The target was a DUF6894 domain-containing protein from Pseudomonadota.

Target sequence: MPRYFFNVRHRPGPAGLAEDREGDELVDVAAAREHALSEAKAVIARDDRPATIRDWMDCSFEITDGDGQLVLTVPFSDTVQEQDED

Starting nanobody (VHH), numbered sequentially along the chain: QWQLVESGGGLVQAGGSLRLSCTASGFTDPIEIMGWYRQTAGNEREWVAFINRRLVTDYADSVEGRFTISRDNAKNTVYLQMNSLKPEDTAVYYCAALVSNPGSPYIILYWGQGTPVTVSS

The predicted pose of the binder on its target:
Amino acid sequence: MPRYFFNVRHRPGPAGLAEDREGDELVDVAAAREHALSEAKAVIARDDRPATIRDWMDCSFEITDGDGQLVLTVPFSDTVQEQDED
Amino acid sequence: QWQLVESGGGLVQAGGSLRLSCTASGFTDPIEIMGWYRQTAGNEREWVAFINRRLVTDYADSVEGRFTISRDNAKNTVYLQMNSLKPEDTAVYYCAALVSNPGSPYIILYWGQGTPVTVSS
Repeated sequence: MPRYFFNVRHRPGPAGLAEDREGDELVDVAAAREHALSEAKAVIARDDRPATIRDWMDCSFEITDGDGQLVLTVPFSDTVQEQDED
Repeated sequence: QWQLVESGGGLVQAGGSLRLSCTASGFTDPIEIMGWYRQTAGNEREWVAFINRRLVTDYADSVEGRFTISRDNAKNTVYLQMNSLKPEDTAVYYCAALVSNPGSPYIILYWGQGTPVTVSS
């Protein structure tokens, strides 16, 4: 299975990127997106980091493949959906 | 049928206090985070405070030290104690509930109707 790396973008530039050194084996990019959304949900719902609730609103995953190519960017806020009126 | 019912808004002099309440009912999934946003005319809603199910809190810098969020899980009710109020705290305050959707990667954000707060100088 392809390996994907879920790097966390906190702010612009190299110092603002926290690299995922392990990665995860997932079947395709769609699976990688679902994994990123689930990880973002876990961060938002985390009960042991009170000072980070606001900070995750500005973060994103920058997902790279085994060749280091950026294949997808997923904002943490994408896991939050507002109740649709329609 | 879900509801978020807010109360406690009103007019107060600068330096005064108000206590907002919001009661949640009709939710079938756990409410992970309850909290408050506020909005002034012509601006986006600004986050004020969150509290999770384990009563861990977080606050916007502009209100920390003056506002206290609390939650009664038995009543599904969140409170915002607003002390040392300033004219810049004038806004419509919205209750927010972030509800986990088990079996999916999503959290659903629900809004209350809003309760106006006016702080006069």

All structures and binding outcomes described here were predicted by computation, and none was measured in an assay.

In round 1, binder Asp58 to Val in CDR2 left predicted binding about the same. The aspartate had only grazed the target stretch from Pro50 to Arg54, whereas the valine packed against target Pro50 and Ile53. Binder Leu109 also picked up target Val80. A small hydrophobic side chain was a reasonable match for proline and isoleucine, but the added packing brought no clear benefit, and the starting design remained the reference.

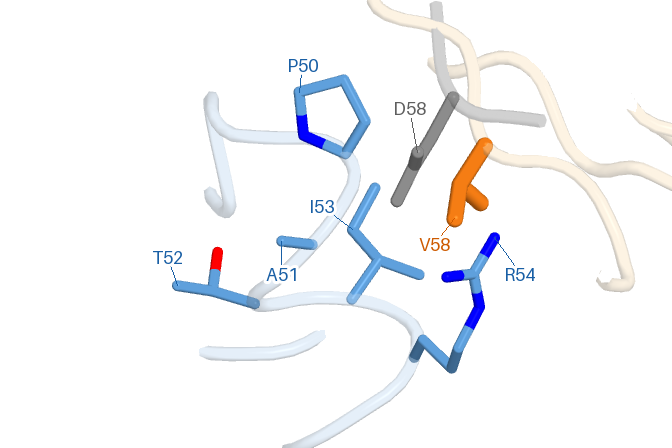
Binder Asp58 to Val beside target Pro50, Ile53 and Arg54, with the old side chain in gray, the new one in orange and target residues in blue. Throughout, dashed lines are the polar contacts of just the one model drawn; the text counts only contacts that most of the models share.

Round 2 combined Phe50 to Met and Arg54 to Tyr in the binder's CDR2 with Tyr106 to Ala in CDR3, and the variant was predicted to bind far worse. It could not be placed reliably on the target. In the reference, Phe50 had rested on target Ile53, binder Arg54 had formed a salt bridge with target Asp47, and Tyr106 had covered target Leu37, Thr79 and Gln81. Removing those rings and the charge pair together may have left too little to hold the pose, although no single replacement could be blamed.

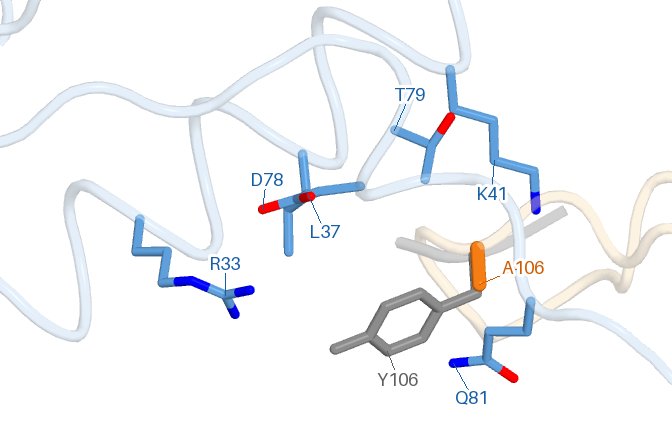
Binder Tyr106 to Ala, with target residues including Leu37, Thr79 and Gln81.

With Ser104 to Thr in CDR3, the round 3 design was predicted to bind far better and became the reference. Serine and threonine made the same backbone hydrogen bond to target Lys41. Binder Leu109 gained packing against target Val80, but that had also happened in round 1 without benefit, so the contacts did not explain the large gain. One possibility was that the branched threonine steadied the loop in a shape suited to the target.

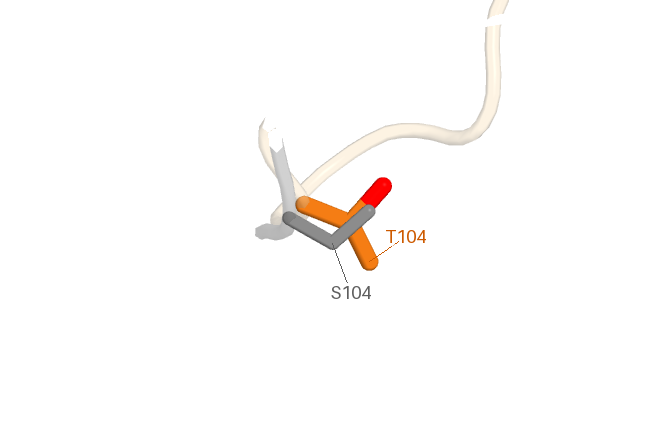
Binder Ser104 to Thr, with no target residue near enough to be drawn.

Round 4 introduced Ile33 to Met, Tyr59 to Glu and Tyr106 to Trp, giving a binder that was predicted to bind far worse. No dependable model of the complex emerged. Ile33 had lightly touched target Ile44 and Ile53, and Tyr59 had brushed target Arg54, while Tyr106 had lain against target Leu37, Thr79 and Gln81. Both variants that replaced Tyr106 thus lacked a reliable pose, suggesting a site sized for tyrosine, though each carried other replacements too.

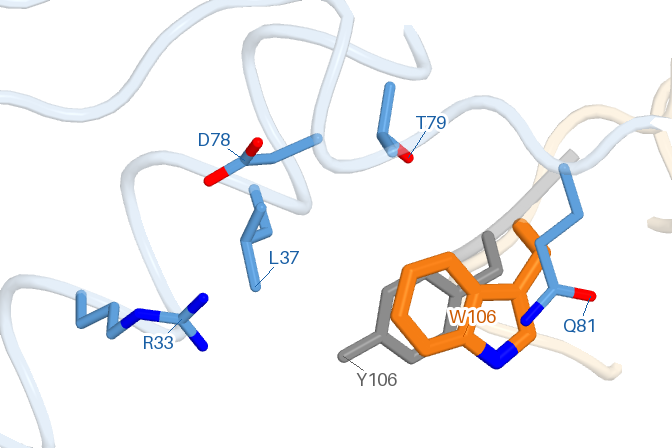
Binder Tyr106 to Trp near target Arg33, Leu37, Asp78, Thr79 and Gln81.

Pro102 to Val and Ile107 to Leu, both in CDR3, made little difference to predicted binding in round 5 and were not kept. The valine gave up the proline's faint contact with target Lys41. Leu107 no longer reached target Ile44, but it preserved the packing on Lys41 and the backbone hydrogen bonds with target Thr79 and Gln81. That main-chain pairing probably accommodated either isomer. Elsewhere, binder Ser100 and Tyr106 gained hydrogen bonds to Lys41, while binder Asp61 lost a salt bridge with target Arg54.

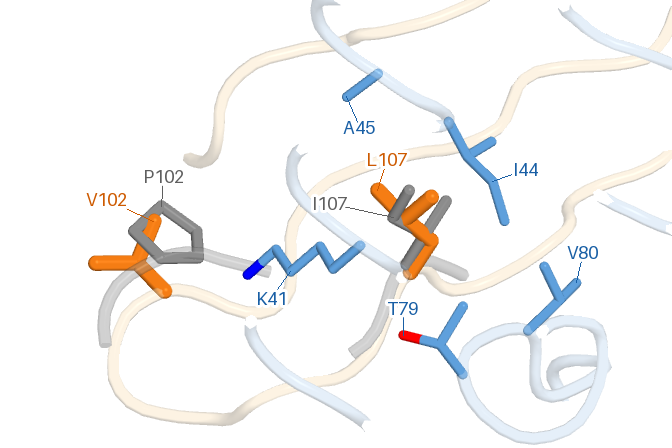
Binder Ile107 to Leu and Pro102 to Val, with target Lys41, Ile44, Ala45, Thr79 and Val80.

The round 6 variant, carrying Phe50 to Leu and Leu109 to Tyr, was predicted to bind worse than the reference. Tyr109 kept the backbone pairing with target Gln81 and Gln83 and the packing on Val80 and Glu82, and it also reached target Ile53. Binder position 50 moved from target Ile53 and Met57 to Pro50 and Ala51. The pose shifted, bringing binder Trp2 onto target Asp84 and Glu85 while binder Glu32 and Arg54 lost their packing on target Ala45 and Asp47, respectively. The new contacts apparently did not repay those surrendered.

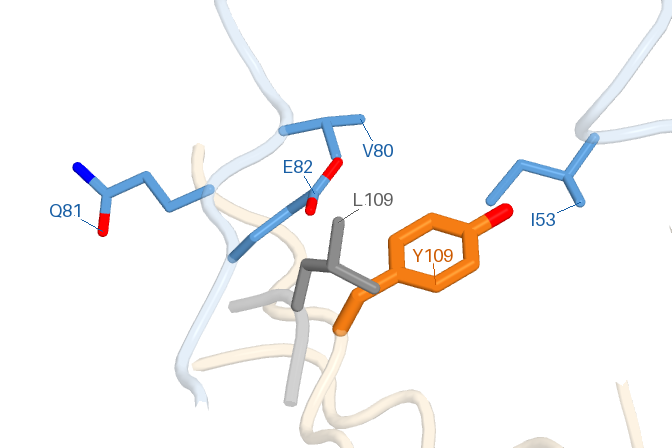
Binder Leu109 to Tyr among target Ile53, Val80, Gln81 and Glu82.

Round 7 tested binder Pro102 to Val alone, and predicted binding was essentially unchanged, as was the reference. Both side chains only skimmed target Lys41. Binder Ser100 gained a hydrogen bond to that lysine, and Leu109 came away from target Val80. Together with round 5, this suggested that position 102 lay at the margin of the interface and did not need proline's rigidity.

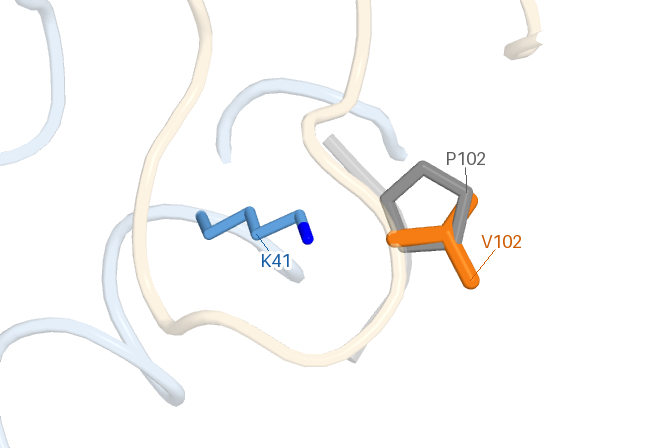
Binder Pro102 to Val next to target Lys41.

After Tyr110 to Met in CDR3, the round 8 design was predicted to bind far worse. The tyrosine had packed against target Gln83, which the methionine hardly reached. A flexible chain probably offered the glutamine a less settled surface than the ring had. Binder Ile33 gained contact with target Ile53, but binder Asp58 and Asp61 lost their polar links to target Arg54, and Leu109 left target Val80. As a lone replacement, this marked position 110 as sensitive.

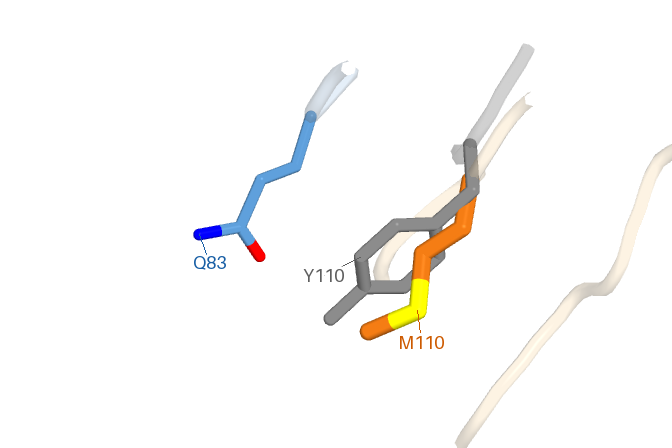
Binder Tyr110 to Met next to target Gln83.

In round 9, Asn52 to Ser in CDR2 also produced a design predicted to bind far worse. The asparagine had lain against target Ile53, whereas the serine sat against target Asp47. Binder Glu32 lost target Ala45, and the links from binder Asp58 and Asp61 to target Arg54 again disappeared, although Ile33 gained target Ile53. The longer amide side chain may have been needed to seat CDR2 against this part of the target. The round 3 design remained the reference.

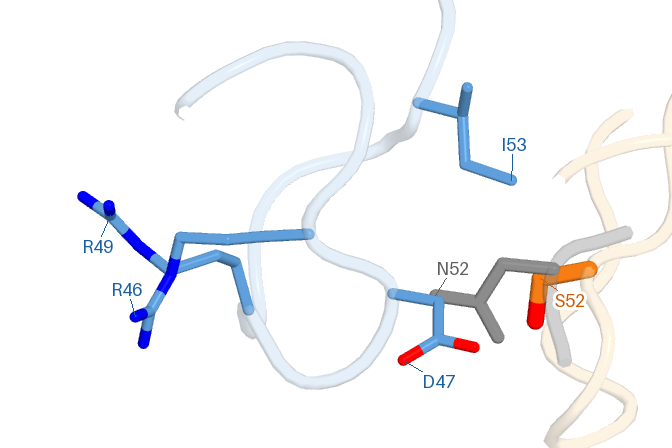
Binder Asn52 to Ser, with target Arg46, Asp47, Arg49 and Ile53.

Round 10 brought together Glu32 to Leu in CDR1, Thr57 to Ala in CDR2 and Ser100 to Asp in CDR3. This design was predicted to bind better, and all three replacements passed into the new reference. Where the serine had scarcely met target Lys41, Asp100 formed a salt bridge with it, and the backbone of binder Tyr106 gained a hydrogen bond to the same residue. Leu32 kept the contact with target Ala45, now offering its methyl group a nonpolar partner. Ala57 came into slight contact with target Ile53, and Leu109 lost target Val80. The charge pair was a plausible source of the gain, but no variant separated it from the other changes.

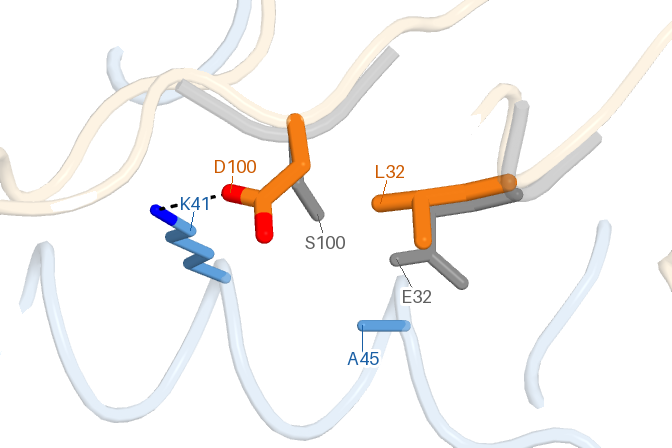
Binder Glu32 to Leu and Ser100 to Asp, with target Lys41 and Ala45.

Against this reference, the round 11 combination of Ile33 to Tyr, Phe50 to Leu and Leu109 to Phe was predicted to bind worse. Tyr33 turned glancing contacts with target Ile44 and Ile53 into close packing and hydrogen-bonded to the Ile44 backbone. Phe109 added target Val80 while keeping the leucine's contacts. Leu50, however, retained only Ile53 from the target patch of Ile53, Trp56 and Met57 that the phenylalanine had covered. That loss, or strain from the new rings, may have outweighed the added contacts.

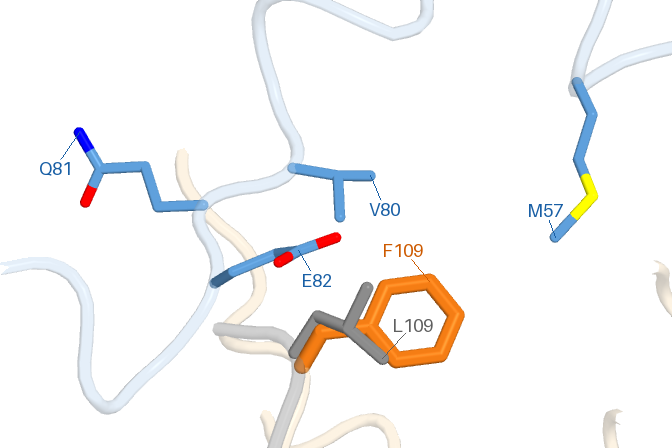
Binder Leu109 to Phe among target Met57, Val80, Gln81 and Glu82.

Round 12 changed binder Phe50 to Leu, Arg54 to Trp and Tyr110 to Val, with no appreciable effect on predicted binding, so the reference stood. Leu50 left the hydrophobic patch for target Pro50 and Arg54, while binder Ile33 settled against target Pro50 and Ile53, perhaps compensating. Trp54 forfeited the salt bridge with target Asp47 and only brushed Asp48. Unlike the methionine of round 8, Val110 stayed packed against target Gln83, which suggested that this contact mattered more than an aromatic ring as such.

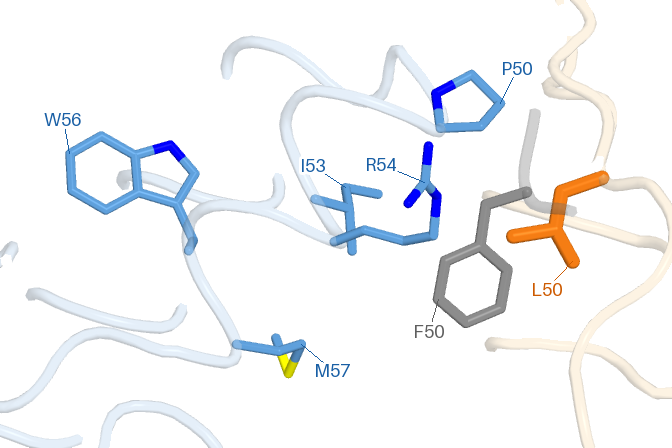
Binder Phe50 to Leu, with target Pro50, Ile53, Arg54, Trp56 and Met57.

Tested alone in round 13, Ile33 to Met in CDR1 gave a design predicted to bind about as well as the reference, and it was not retained. The isoleucine had been at the edge of contact with target Ile44 and Ile53. The methionine packed against Ile53, but binder Phe50 lost its hold on that same residue, so one hydrophobic contact seemed simply to have displaced another.

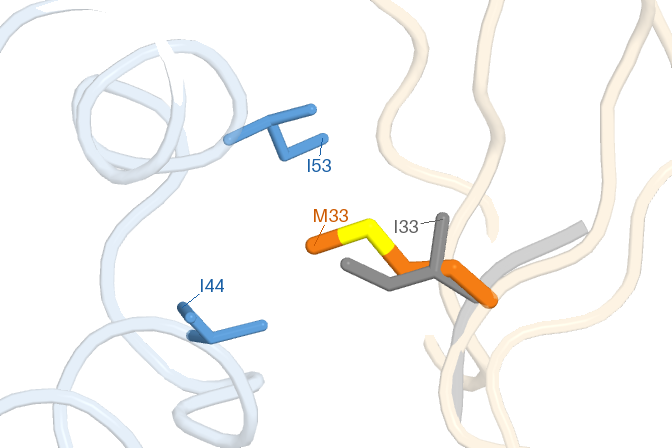
Binder Ile33 to Met near target Ile44 and Ile53.

Round 14 paired Arg53 to Thr in CDR2 with Pro105 to Val in CDR3; predicted binding held level, and neither was carried forward. The arginine had made only marginal contact with target Ala45 and Asp47, and the threonine remained just within reach of Asp47. Val105 kept the proline's packing on target Leu37 and its backbone hydrogen bond to Thr79, and added target Ser38. Either compact nonpolar residue appeared to suit this helix surface.

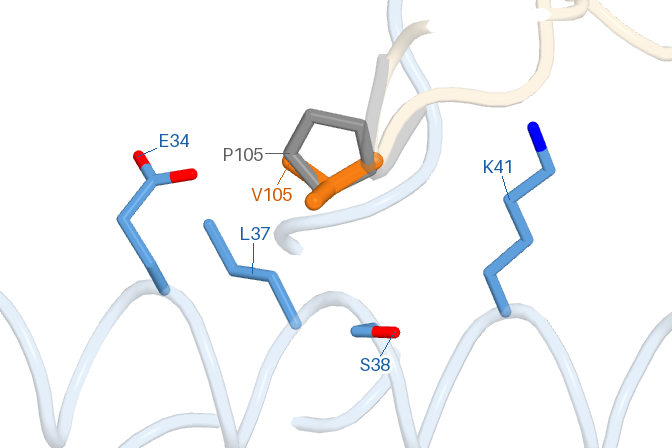
Binder Pro105 to Val beside target Glu34, Leu37, Ser38 and Lys41.

In round 15, Val56 to Phe in CDR2 was predicted to bind neither better nor worse, leaving the reference in place. The valine had contacted target Pro50 alone, whereas the ring spread across Asp47, Asp48, Arg49 and Pro50. The additional target residues were charged and probably offered little reward for a larger hydrophobic group.

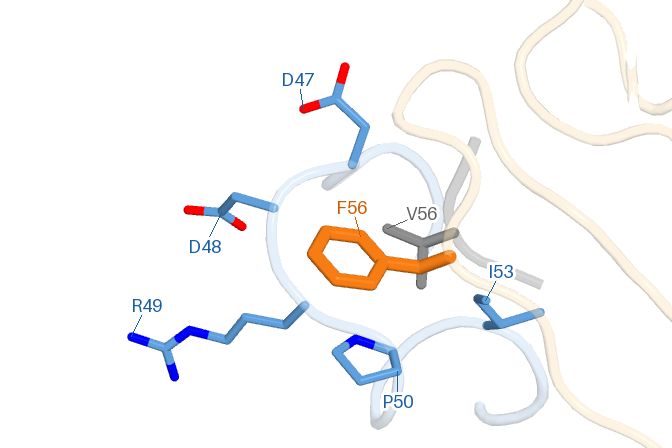
Binder Val56 to Phe, with target Asp47, Asp48, Arg49, Pro50 and Ile53.

Phe50 to Val and Tyr110 to Thr followed in round 16, and the resulting binder was predicted to bind worse. The short valine reached target Ile53 but no longer Trp56 or Met57. Thr110 lost the packing on target Gln83 and found no stable partner, and the backbone hydrogen bond from binder Tyr59 to target Arg54 disappeared. Reduced packing at either position could have accounted for the decline. Threonine resembles valine in shape, so the contrast with round 12 hinted that position 110 needed a firm nonpolar surface.

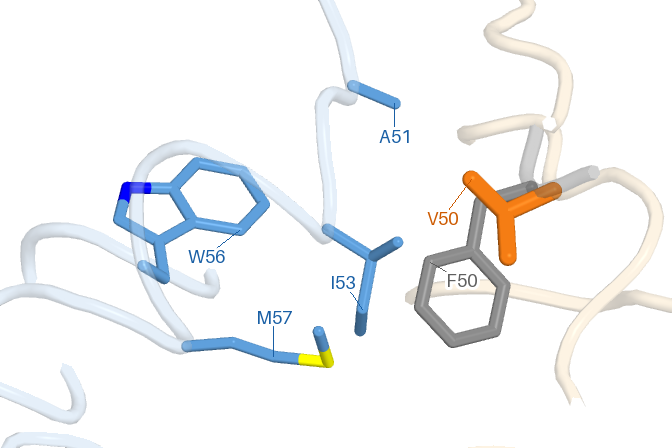
Binder Phe50 to Val near target Ala51, Ile53, Trp56 and Met57.

Round 17 altered neighbors in CDR2, Asn52 to Ile and Arg53 to Asn, and the design was predicted to bind far worse. Ile52 kept contact with target Asp47 but lost target Ile53. Asn53 hydrogen-bonded to the Asp47 backbone, where the arginine had made little contact, yet the surrounding loop loosened: binder Arg54, Val56 and Asp58 lost their packing on target Asp47, Pro50 and Ile53, respectively. In light of round 9, removal of Asn52 was the likelier cause. The round 10 design stayed the reference.

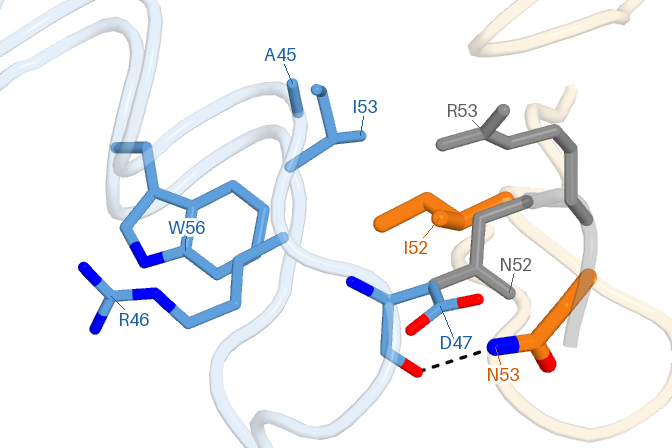
Binder Asn52 to Ile and Arg53 to Asn, with target Ala45, Arg46, Asp47, Ile53 and Trp56.

In round 18, binder Arg53 to Asn was combined with Ile107 to Leu. The variant was predicted to bind better and became the reference. Asn53 lightly touched target Asp48 in place of Ala45 and Asp47. Leu107 reproduced the isoleucine's packing on target Lys41 and Ile44 and its backbone pairing with Thr79 and Gln81. The larger change was a shift in pose: binder Trp2 gained target Asp84 and Glu85, and Leu32 gained Asp48, while binder Phe50 and Asp58 left target Ile53 and binder Arg54 left Asp47. The benefit may have come from this reseating, but neither replacement had been tested alone.

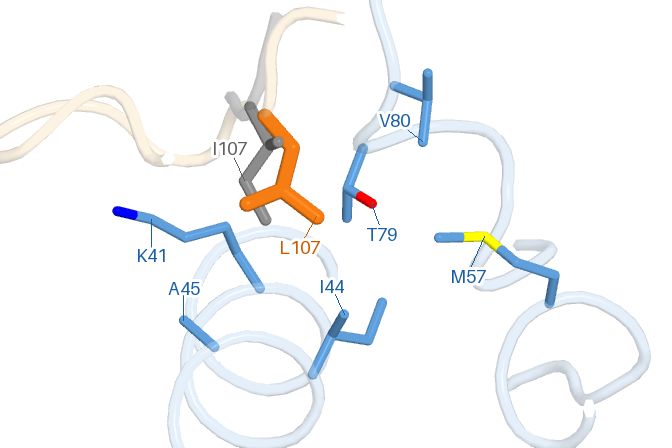
Binder Ile107 to Leu, with target residues including Lys41, Ile44, Thr79 and Val80.

The round 18 design ranked highest overall and was predicted to bind far better than the start, with a confidently modelled interface. It carried Glu32 to Leu, Arg53 to Asn, Thr57 to Ala, Ser100 to Asp, Ser104 to Thr and Ile107 to Leu.

Final sequence: QWQLVESGGGLVQAGGSLRLSCTASGFTDPILIMGWYRQTAGNEREWVAFINNRLVADYADSVEGRFTISRDNAKNTVYLQMNSLKPEDTAVYYCAALVDNPGTPYLILYWGQGTPVTVSS

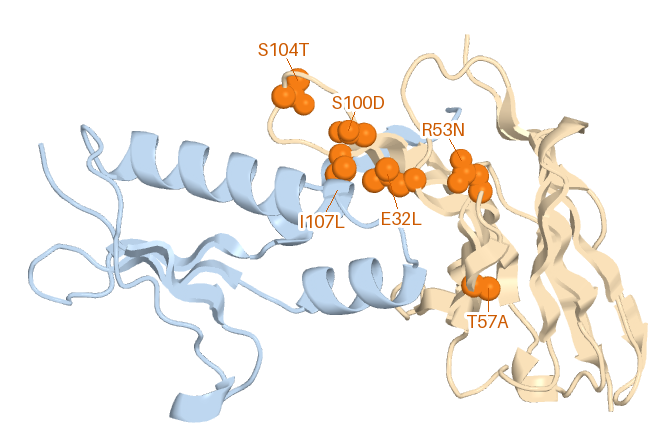
The whole final complex, with the target in pale blue, the binder in pale orange and side chains that differ from the start as orange spheres.

Overall, the predictions favored a binder that paired its backbone at positions 107, 109 and 111 with the target segment from Thr79 to Glu85, while CDR3 surrounded target Lys41. The preferred CDR3 offered that lysine an aspartate at 100 and had threonine at 104, the only replacement shown to help on its own. It also had tyrosine at 106, aliphatic residues at 107 and 109, and a side chain at 110 able to pack against target Gln83. In the other binder loops, the predictions favored keeping Asn52, which in the final model hydrogen-bonded to target Asp48, alongside a salt bridge from binder Arg54 to the same residue. Binder Asp58 paired with target Arg54, and nonpolar residues at 32, 33 and 56 covered target Ala45, Pro50 and Ile53.

The predictions argued most clearly against replacing binder Asn52 or losing the packing at position 110. On the weaker evidence of combined replacements, they also disfavored changing Tyr106, placing an aromatic ring at 109 and, in most combinations, shrinking Phe50. Extra hydrophobic contact at binder positions 33, 56 or 58 did not by itself improve predicted binding.